Mutating a nanobody against a DUF3343 protein

The target is a DUF3343 domain-containing protein from Eubacteriales, or possibly one domain of it: MNEMYIVSFNSTHHAIKTDKILSENEVTSTTLPTPREITASCGISIRFLYNDIDKVSNILKDNNIEYKGIFHIKRLEDGKKEVKKID

The starting binder is a nanobody of 123 residues: QVQLVETGGGLVQAGGSLRLSCAASGSISSILAMGWFRQAPGKEREFVATIIWEDGWGYYADSVKGRFTISRDNGKNMVYLQMHSLKPEDTAIYYCAAARKGNRTPWINPDYWGQGTQVTVSS

Folding the sequences together gives this model.
């Protein structure tokens, strides 16, 4: 697959809280260091599936969790990456 | 079960380069991610890099960003860590690790570990 969806956080606390709620709701997702394409600084992100975008967004809203953004990252044929902030 | 065997460790001068290899065998279809951790004397083991097996996306610890590159060869069930601009603080035992599908924290708690290979960077 040449694309992925992540939510990035400025706070480890918010990332951990979000991961816990996603796990409780059985959302397939993985915590990972924030990709270089989004920030040069330290951070935690959660990678999830396209079909779960709305579920992830609603969890963040319903729990008042601050986040840096929700991103769609696409790997192009020339090896370059296209990053779009989708929320 | 998954077995992991590291190769490529050794002694190198500061500023030098080294490439580590990890051969995976066994239940390869169950792997979500493979990666590298390291442990220096007197320190806790720390995350270095991980790659999502399905799509080859690599993720890195801040201390190695821009100097190390993780890659995979699906045809040979191999993962590589290319290390450049090595520093004495990179001296450690480097462990290959793998995480099964369903593991939520492959960069913290992988499911399988290799035996480790020593990397020593002299000043």
């Amino acid at each position: 697959m040449n694309e992925m969806y992540i939510v990035s956080f400025n706070s480890t606390h918010h990332a951990i809280k979000t991961d816990k709620i996603l796990s409780e709701n059985e959302v397939t997702s993985t915590t990972l260091p924030t990709p270089r394409e989004i920030t040069a600084s330290c951070g935690i992100s959660i990678r999830f599936l396209y079909n779960d975008i709305d579920k992830v967004s609603n969890i963040l809203k319903d729990n008042n969790i601050e986040y840096k953004g929700i991103f769609h990252i696409k790997r192009l044929e020339d090896g370059k990456k296209e990053v779009k902030k989708i929320d | 079960q998954v077995q992991l065997v590291e190769t490529g460790g050794g002694l190198v001068q500061a500023g030098g380069s080294l490439r580590l290899s990890c051969a995976a065998s066994g239940s390869i279809s169950s792997i979500l991610a493979m990666g590298w951790f390291r442990q220096a004397p007197g320190k806790e083991r720390e995350f270095v890099a991980t790659i999502i097996w399905e799509d080859g996306w690599g993720y890195y610890a801040d201390s190695v960003k821009g100097r190390f590159t993780i890659s995979r060869d699906n045809g040979k069930n191999m993962v590589y860590l290319q290390m450049h601009s090595l520093k004495p603080e990179d001296t450690a035992i480097y462990y290959c690790a793998a995480a099964r599908k369903g593991n939520r924290t492959p960069w913290i708690n992988p499911d399988y570990w290799g035996q480790g290979t020593q990397v020593t960077v002299s000043s």

Residues are numbered sequentially along each chain, without an antibody numbering scheme. All structures and outcomes here are computed predictions, untested by experiment.

The site centres on the target strand from T30 to P33, which meets the binder's CDR2 and CDR3 loops and framework F47. CDR2 also reaches target M1, M4, R47 and R75, while CDR3 extends to the helix bearing D19 and S23. Other framework residues touch target R36 and C42. Each variant is made from the best design so far, called the template, and compared with it.

What does I108L do in the binder's CDR3? It comes out about level in the prediction, so the template stays. Neither side chain makes steady contact with the target.

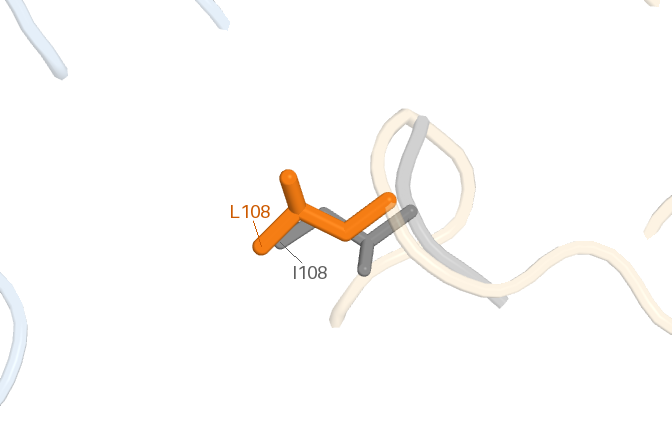
I108L is shown with the old side chain gray and the new one orange; target residues, blue in close-ups, are too distant to be drawn. Here and below, any dashes link polar atoms that lie close in one sampled model; only those that persist from model to model count as bonds in the text.

How do Y59I and W107V fare together? The pair comes out far behind, with no reliable binding arrangement predicted. In the template, binder Y59 lies against target M4, L32, P33 and P35 and hydrogen-bonds to R47. Binder W107 hydrogen-bonds to target T31 and covers L32, P33 and I44. Smaller, branched side chains probably cannot cover this surface as the rings do, though the two effects cannot be separated.

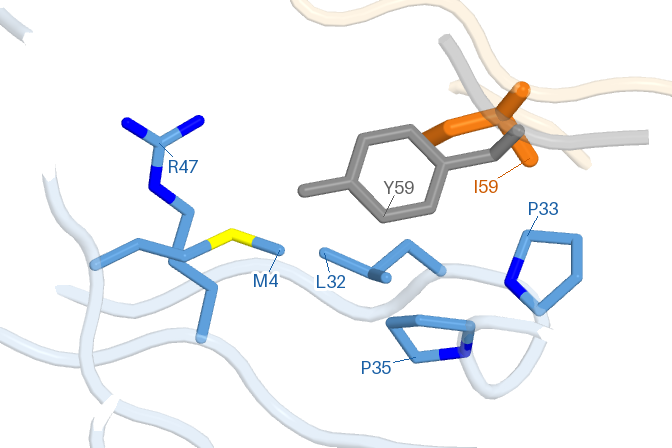
Y59I is shown with target M4, L32, P33, P35 and R47.

What about D55N with P106Q? This variant falls behind in the prediction. Binder N55 keeps a backbone hydrogen bond to target R75 but loses the salt bridge to R47 and the contact with M1. Binder I52 and Y59 also let go of R47. Position 106 trades packing against target T30 for a hydrogen bond to the T31 backbone. The loosened hold on R47 is a plausible cost, but either mutation could be responsible.

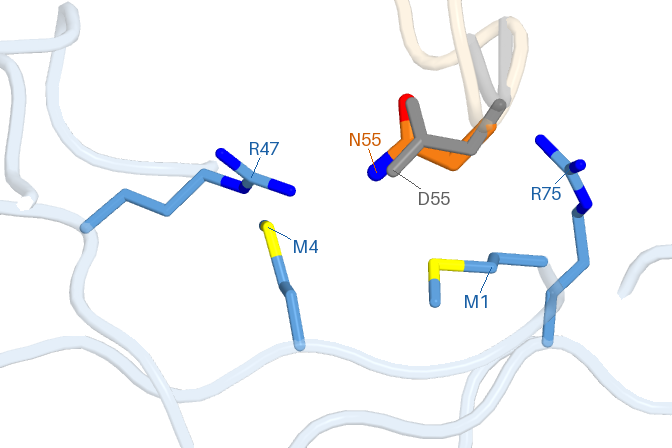
D55N is shown with target M1, M4, R47 and R75.

Does D111E, in CDR3, make a difference? It comes out ahead in the prediction and joins the template. Neither acidic side chain touches the target steadily, so the contacts do not explain the gain.

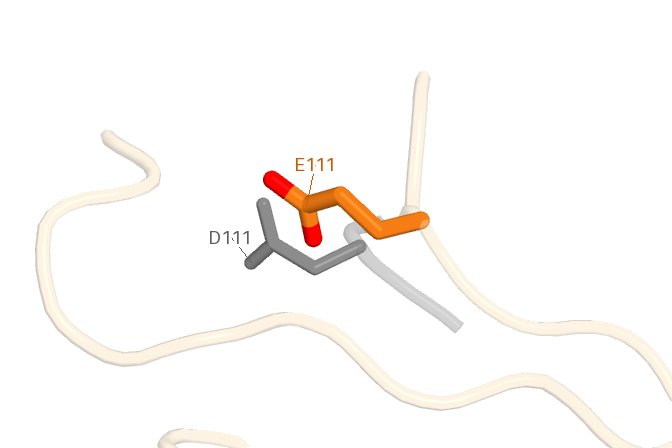
D111E is shown with no target residue near enough to draw.

What happens when D55N is paired with Y59F? The result is roughly a tie, and neither mutation is kept. Binder F59 preserves the tyrosine's packing, while both positions lose their polar links to target R47. Binder E54 now forms a salt bridge with that arginine, which may compensate.

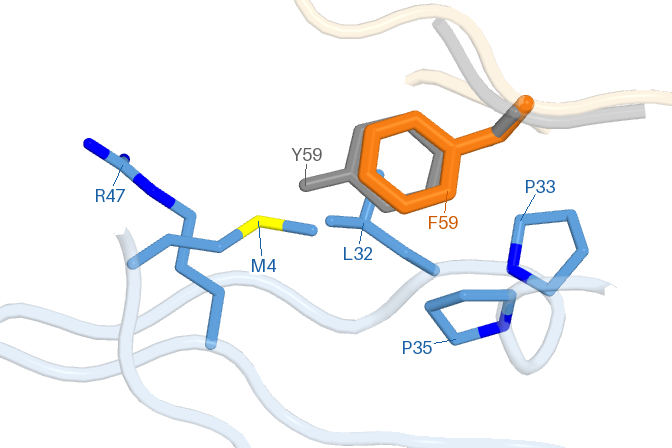
Y59F is shown with target M4, L32, P33, P35 and R47.

How does D55Y fare on its own? It lands far behind, and the binder can no longer be placed with confidence. Tyrosine removes the charge that pairs with target R47, and its ring may be too bulky beside target M1.

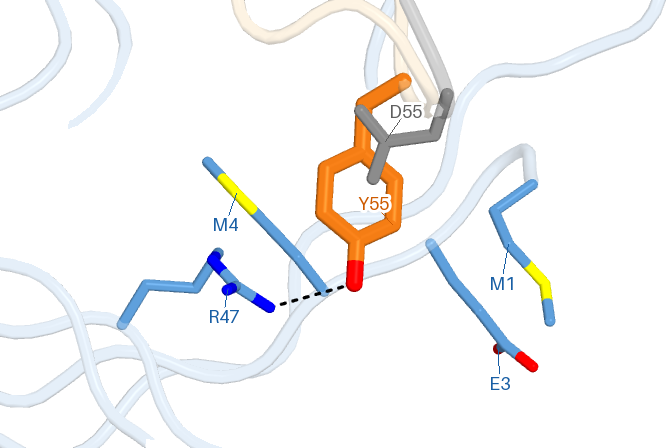
D55Y is shown with target M1, E3, M4 and R47.

What do Y59D and P106S do together? They put the variant far behind in the prediction, without a dependable bound structure. Aspartate brings a charge to the nonpolar patch around target M4 and L32, and serine replaces a rigid proline resting on target T30. Either change could hurt.

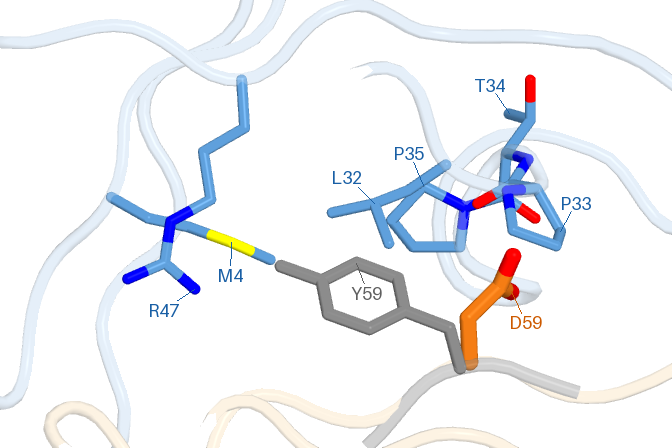
Y59D, laid onto the template's pose, is shown with target M4, L32, P33, P35 and R47.

What is the effect of R104T, in CDR3? The variant comes out far behind, and its placement is uncertain. In the template, binder R104 forms a salt bridge with target D19, rests against S23, hydrogen-bonds to S29 and pairs its backbone with T31. Threonine is uncharged and probably too short to span these residues.

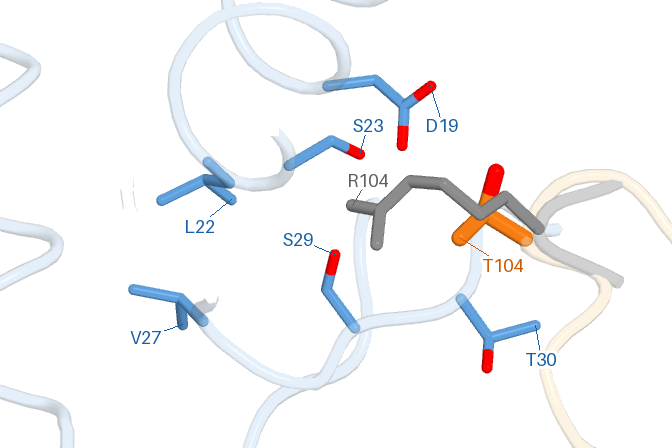
R104T is shown with target D19, S23, V27 and S29.

And R104L at the same position? It too finishes far behind, with no trustworthy predicted complex. Leucine can mimic part of arginine's hydrocarbon stem, so the result suggests that the charged, hydrogen-bonding tip matters.

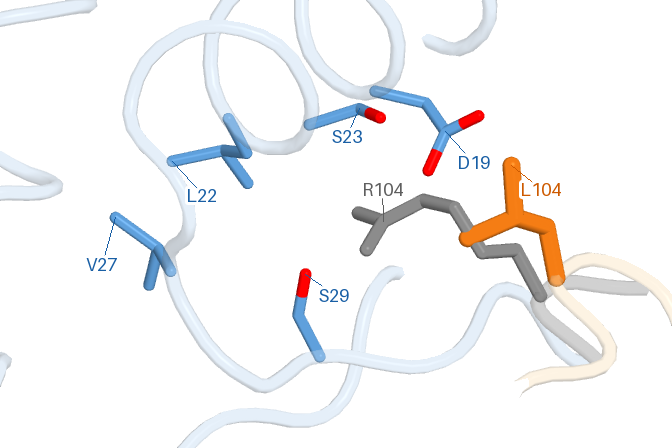
R104L, laid onto the template's pose, is shown with target D19, L22, S23, V27 and S29.

What does W107H change? The prediction puts it ahead, and it is carried forward with D111E. Binder H107 keeps the hydrogen bond to the target T31 backbone and sits against T31, L32 and P33. It gives up the other hydrogen bond to T31 and the contact with I44. A smaller ring evidently suffices, although these contacts do not show why it is preferred.

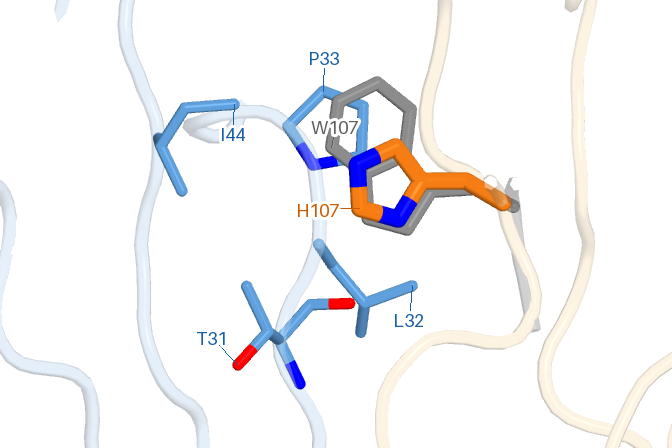
W107H is shown with target T31, L32, P33 and I44.

How does L32V, in the binder's CDR1, combine with R104Y? The variant trails far behind and has no convincing predicted placement. Binder L32 only grazes target T30, whereas R104 holds the salt bridge to target D19 and hydrogen bonds to V27 and S29. Given the earlier single mutations, losing arginine is the likelier cause.

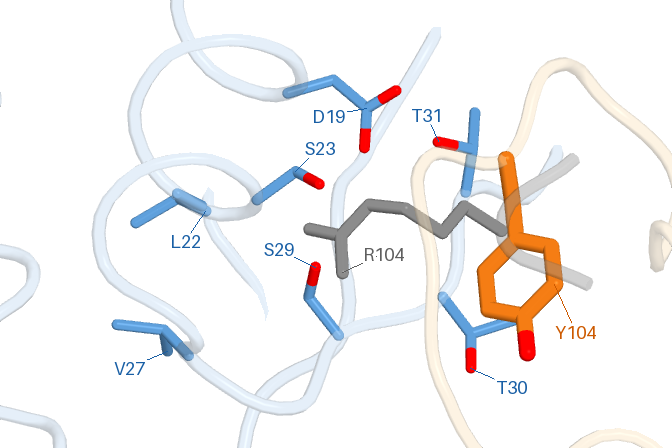
R104Y is shown with target D19, S23, V27, S29 and T31.

What does R104T do now that the template carries H107? Again it comes out far behind, though this time a bound structure can be examined. Binder T104 hydrogen-bonds to target D19 and keeps the backbone pairing with T31. The salt bridge and the contacts with target S23, V27 and S29 are gone, and a neutral hydrogen bond appears to be a poor substitute.

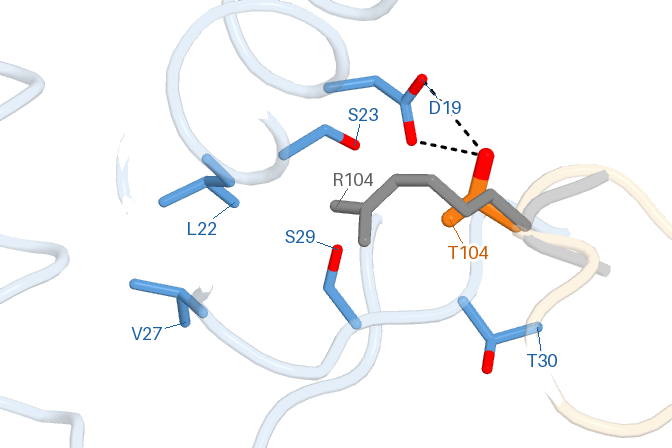
R104T is shown with target D19, L22, S23, V27, S29 and T30.

What follows from Y59M together with the reversal H107W? This pair ends up far behind in the prediction. Binder W107 regains its old contacts, but M59 touches only target L32, leaving M4, P33, P35 and R47. Binder D62 also loses target C42. Tryptophan is already less favored than histidine at 107, and removing the ring at 59 probably adds to the cost.

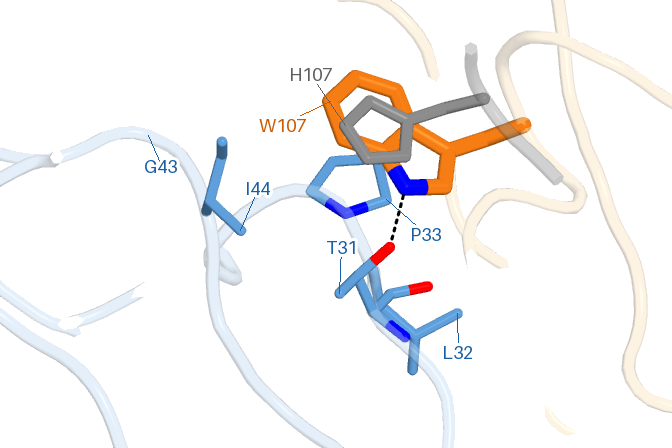
H107W is shown with target T31, L32, P33, G43 and I44.

What about Y59F with H107Y? Together they come out ahead, and both enter the template. Binder F59 keeps its packing against target M4, L32, P33 and P35, and Y107 lies on target T31, L32 and P33. The hydrogen bonds from these positions to R47 and T31 disappear, while new ones link binder G56 to target R75 and binder W57 to target M1. Ring packing seems to matter more than the lost bonds, but neither mutation can take the credit alone.

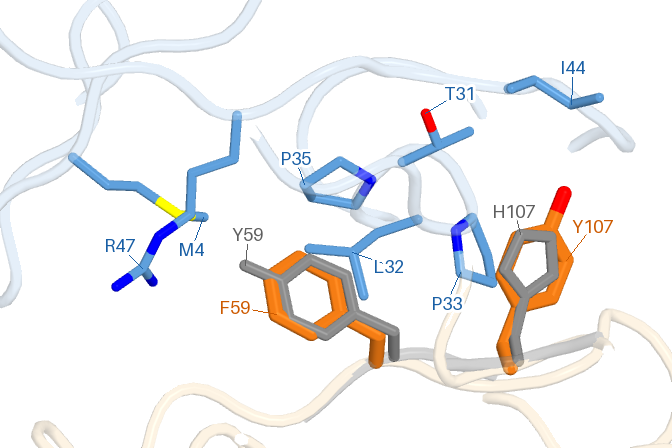
Y59F and H107Y are shown with target M4, T31, L32, P33, P35 and R47.

What does reversing a charge with D55R do? The variant drops far behind in the prediction. Binder R55 still touches target M1 and R75, but the salt bridge to R47 is lost, as are the new hydrogen bonds from binder G56 and W57. Repulsion from the target's arginines is a likely reason.

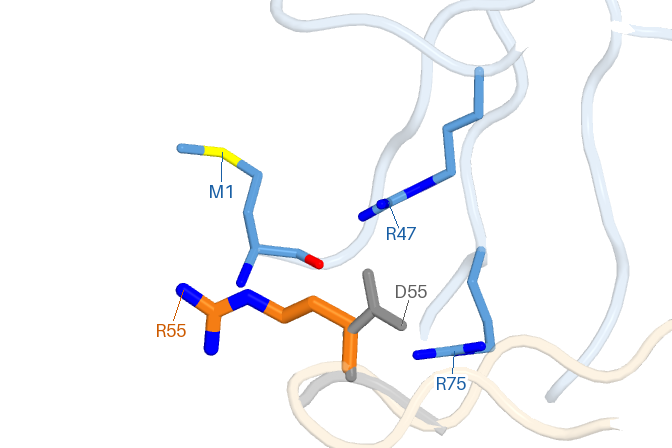
D55R is shown with target M1, R47 and R75.

How does G56D fare next door? It comes out about even, so glycine stays. Binder D56 only brushes target R75, and glycine's backbone hydrogen bond to that residue is lost. The added charge finds no salt bridge.

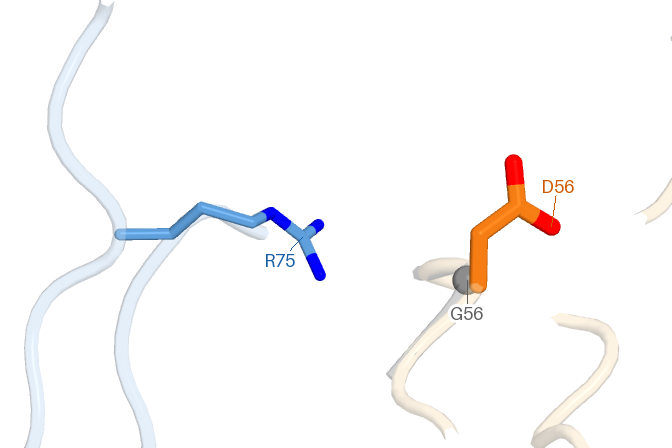
G56D is shown with target R75.

What happens with W57Y? The prediction places it far behind the template. Binder W57 spreads across target E3, M4, I73, R75 and K81 and hydrogen-bonds to the M1 backbone. Tyrosine retains only M4 and I73, which suggests that this surface needs tryptophan's broad double ring.

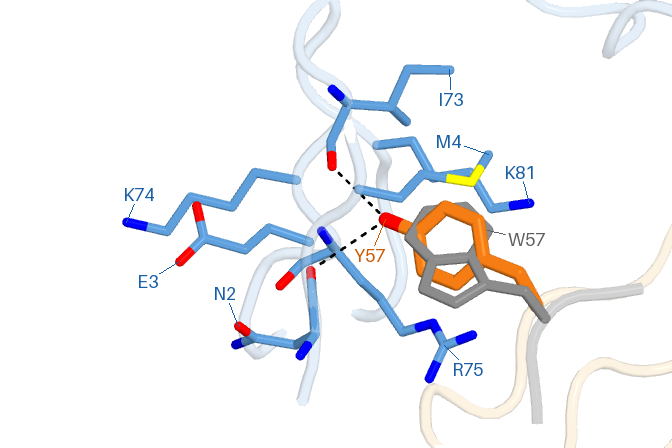
W57Y is shown with target E3, M4, I73, R75 and K81.

The best design carries Y59F, W107Y and D111E, and it comes out far ahead of the starting nanobody, with a confidently predicted interface: QVQLVETGGGLVQAGGSLRLSCAASGSISSILAMGWFRQAPGKEREFVATIIWEDGWGFYADSVKGRFTISRDNGKNMVYLQMHSLKPEDTAIYYCAAARKGNRTPYINPEYWGQGTQVTVSS

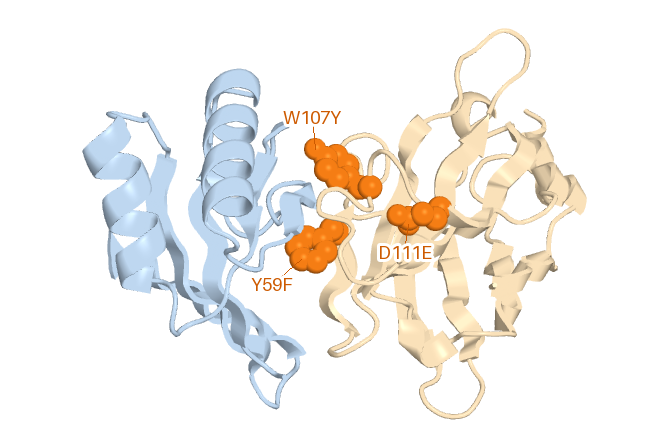
The final complex is shown with the target pale blue, the binder pale orange, and the side chains from Y59F, W107Y and D111E as orange spheres.

Against this target, the predictions favor a binder with arginine at 104, reaching target D19, S23, V27 and S29, and tryptophan at 57, covering the surface around target M4 and I73. They favor aromatic rings over target L32 and P33: phenylalanine or tyrosine at binder 59, and histidine or tyrosine at 107, with F59 and Y107 the best pairing tried. They also favor an acidic partner for target R47, normally binder D55, although E54 may stand in. Glutamate is preferred at binder 111 for reasons the contacts do not reveal. Binder F47, I52, Y60, D62, K65 and T105 also touch the target, but their importance is untested.

The changes to avoid, according to the predictions, are an uncharged residue at binder 104, a smaller ring at 57, and a bulky or positive side chain at 55. Every variant that removes the aromatic ring at 59 or the proline at 106 also comes out behind, though always alongside another mutation.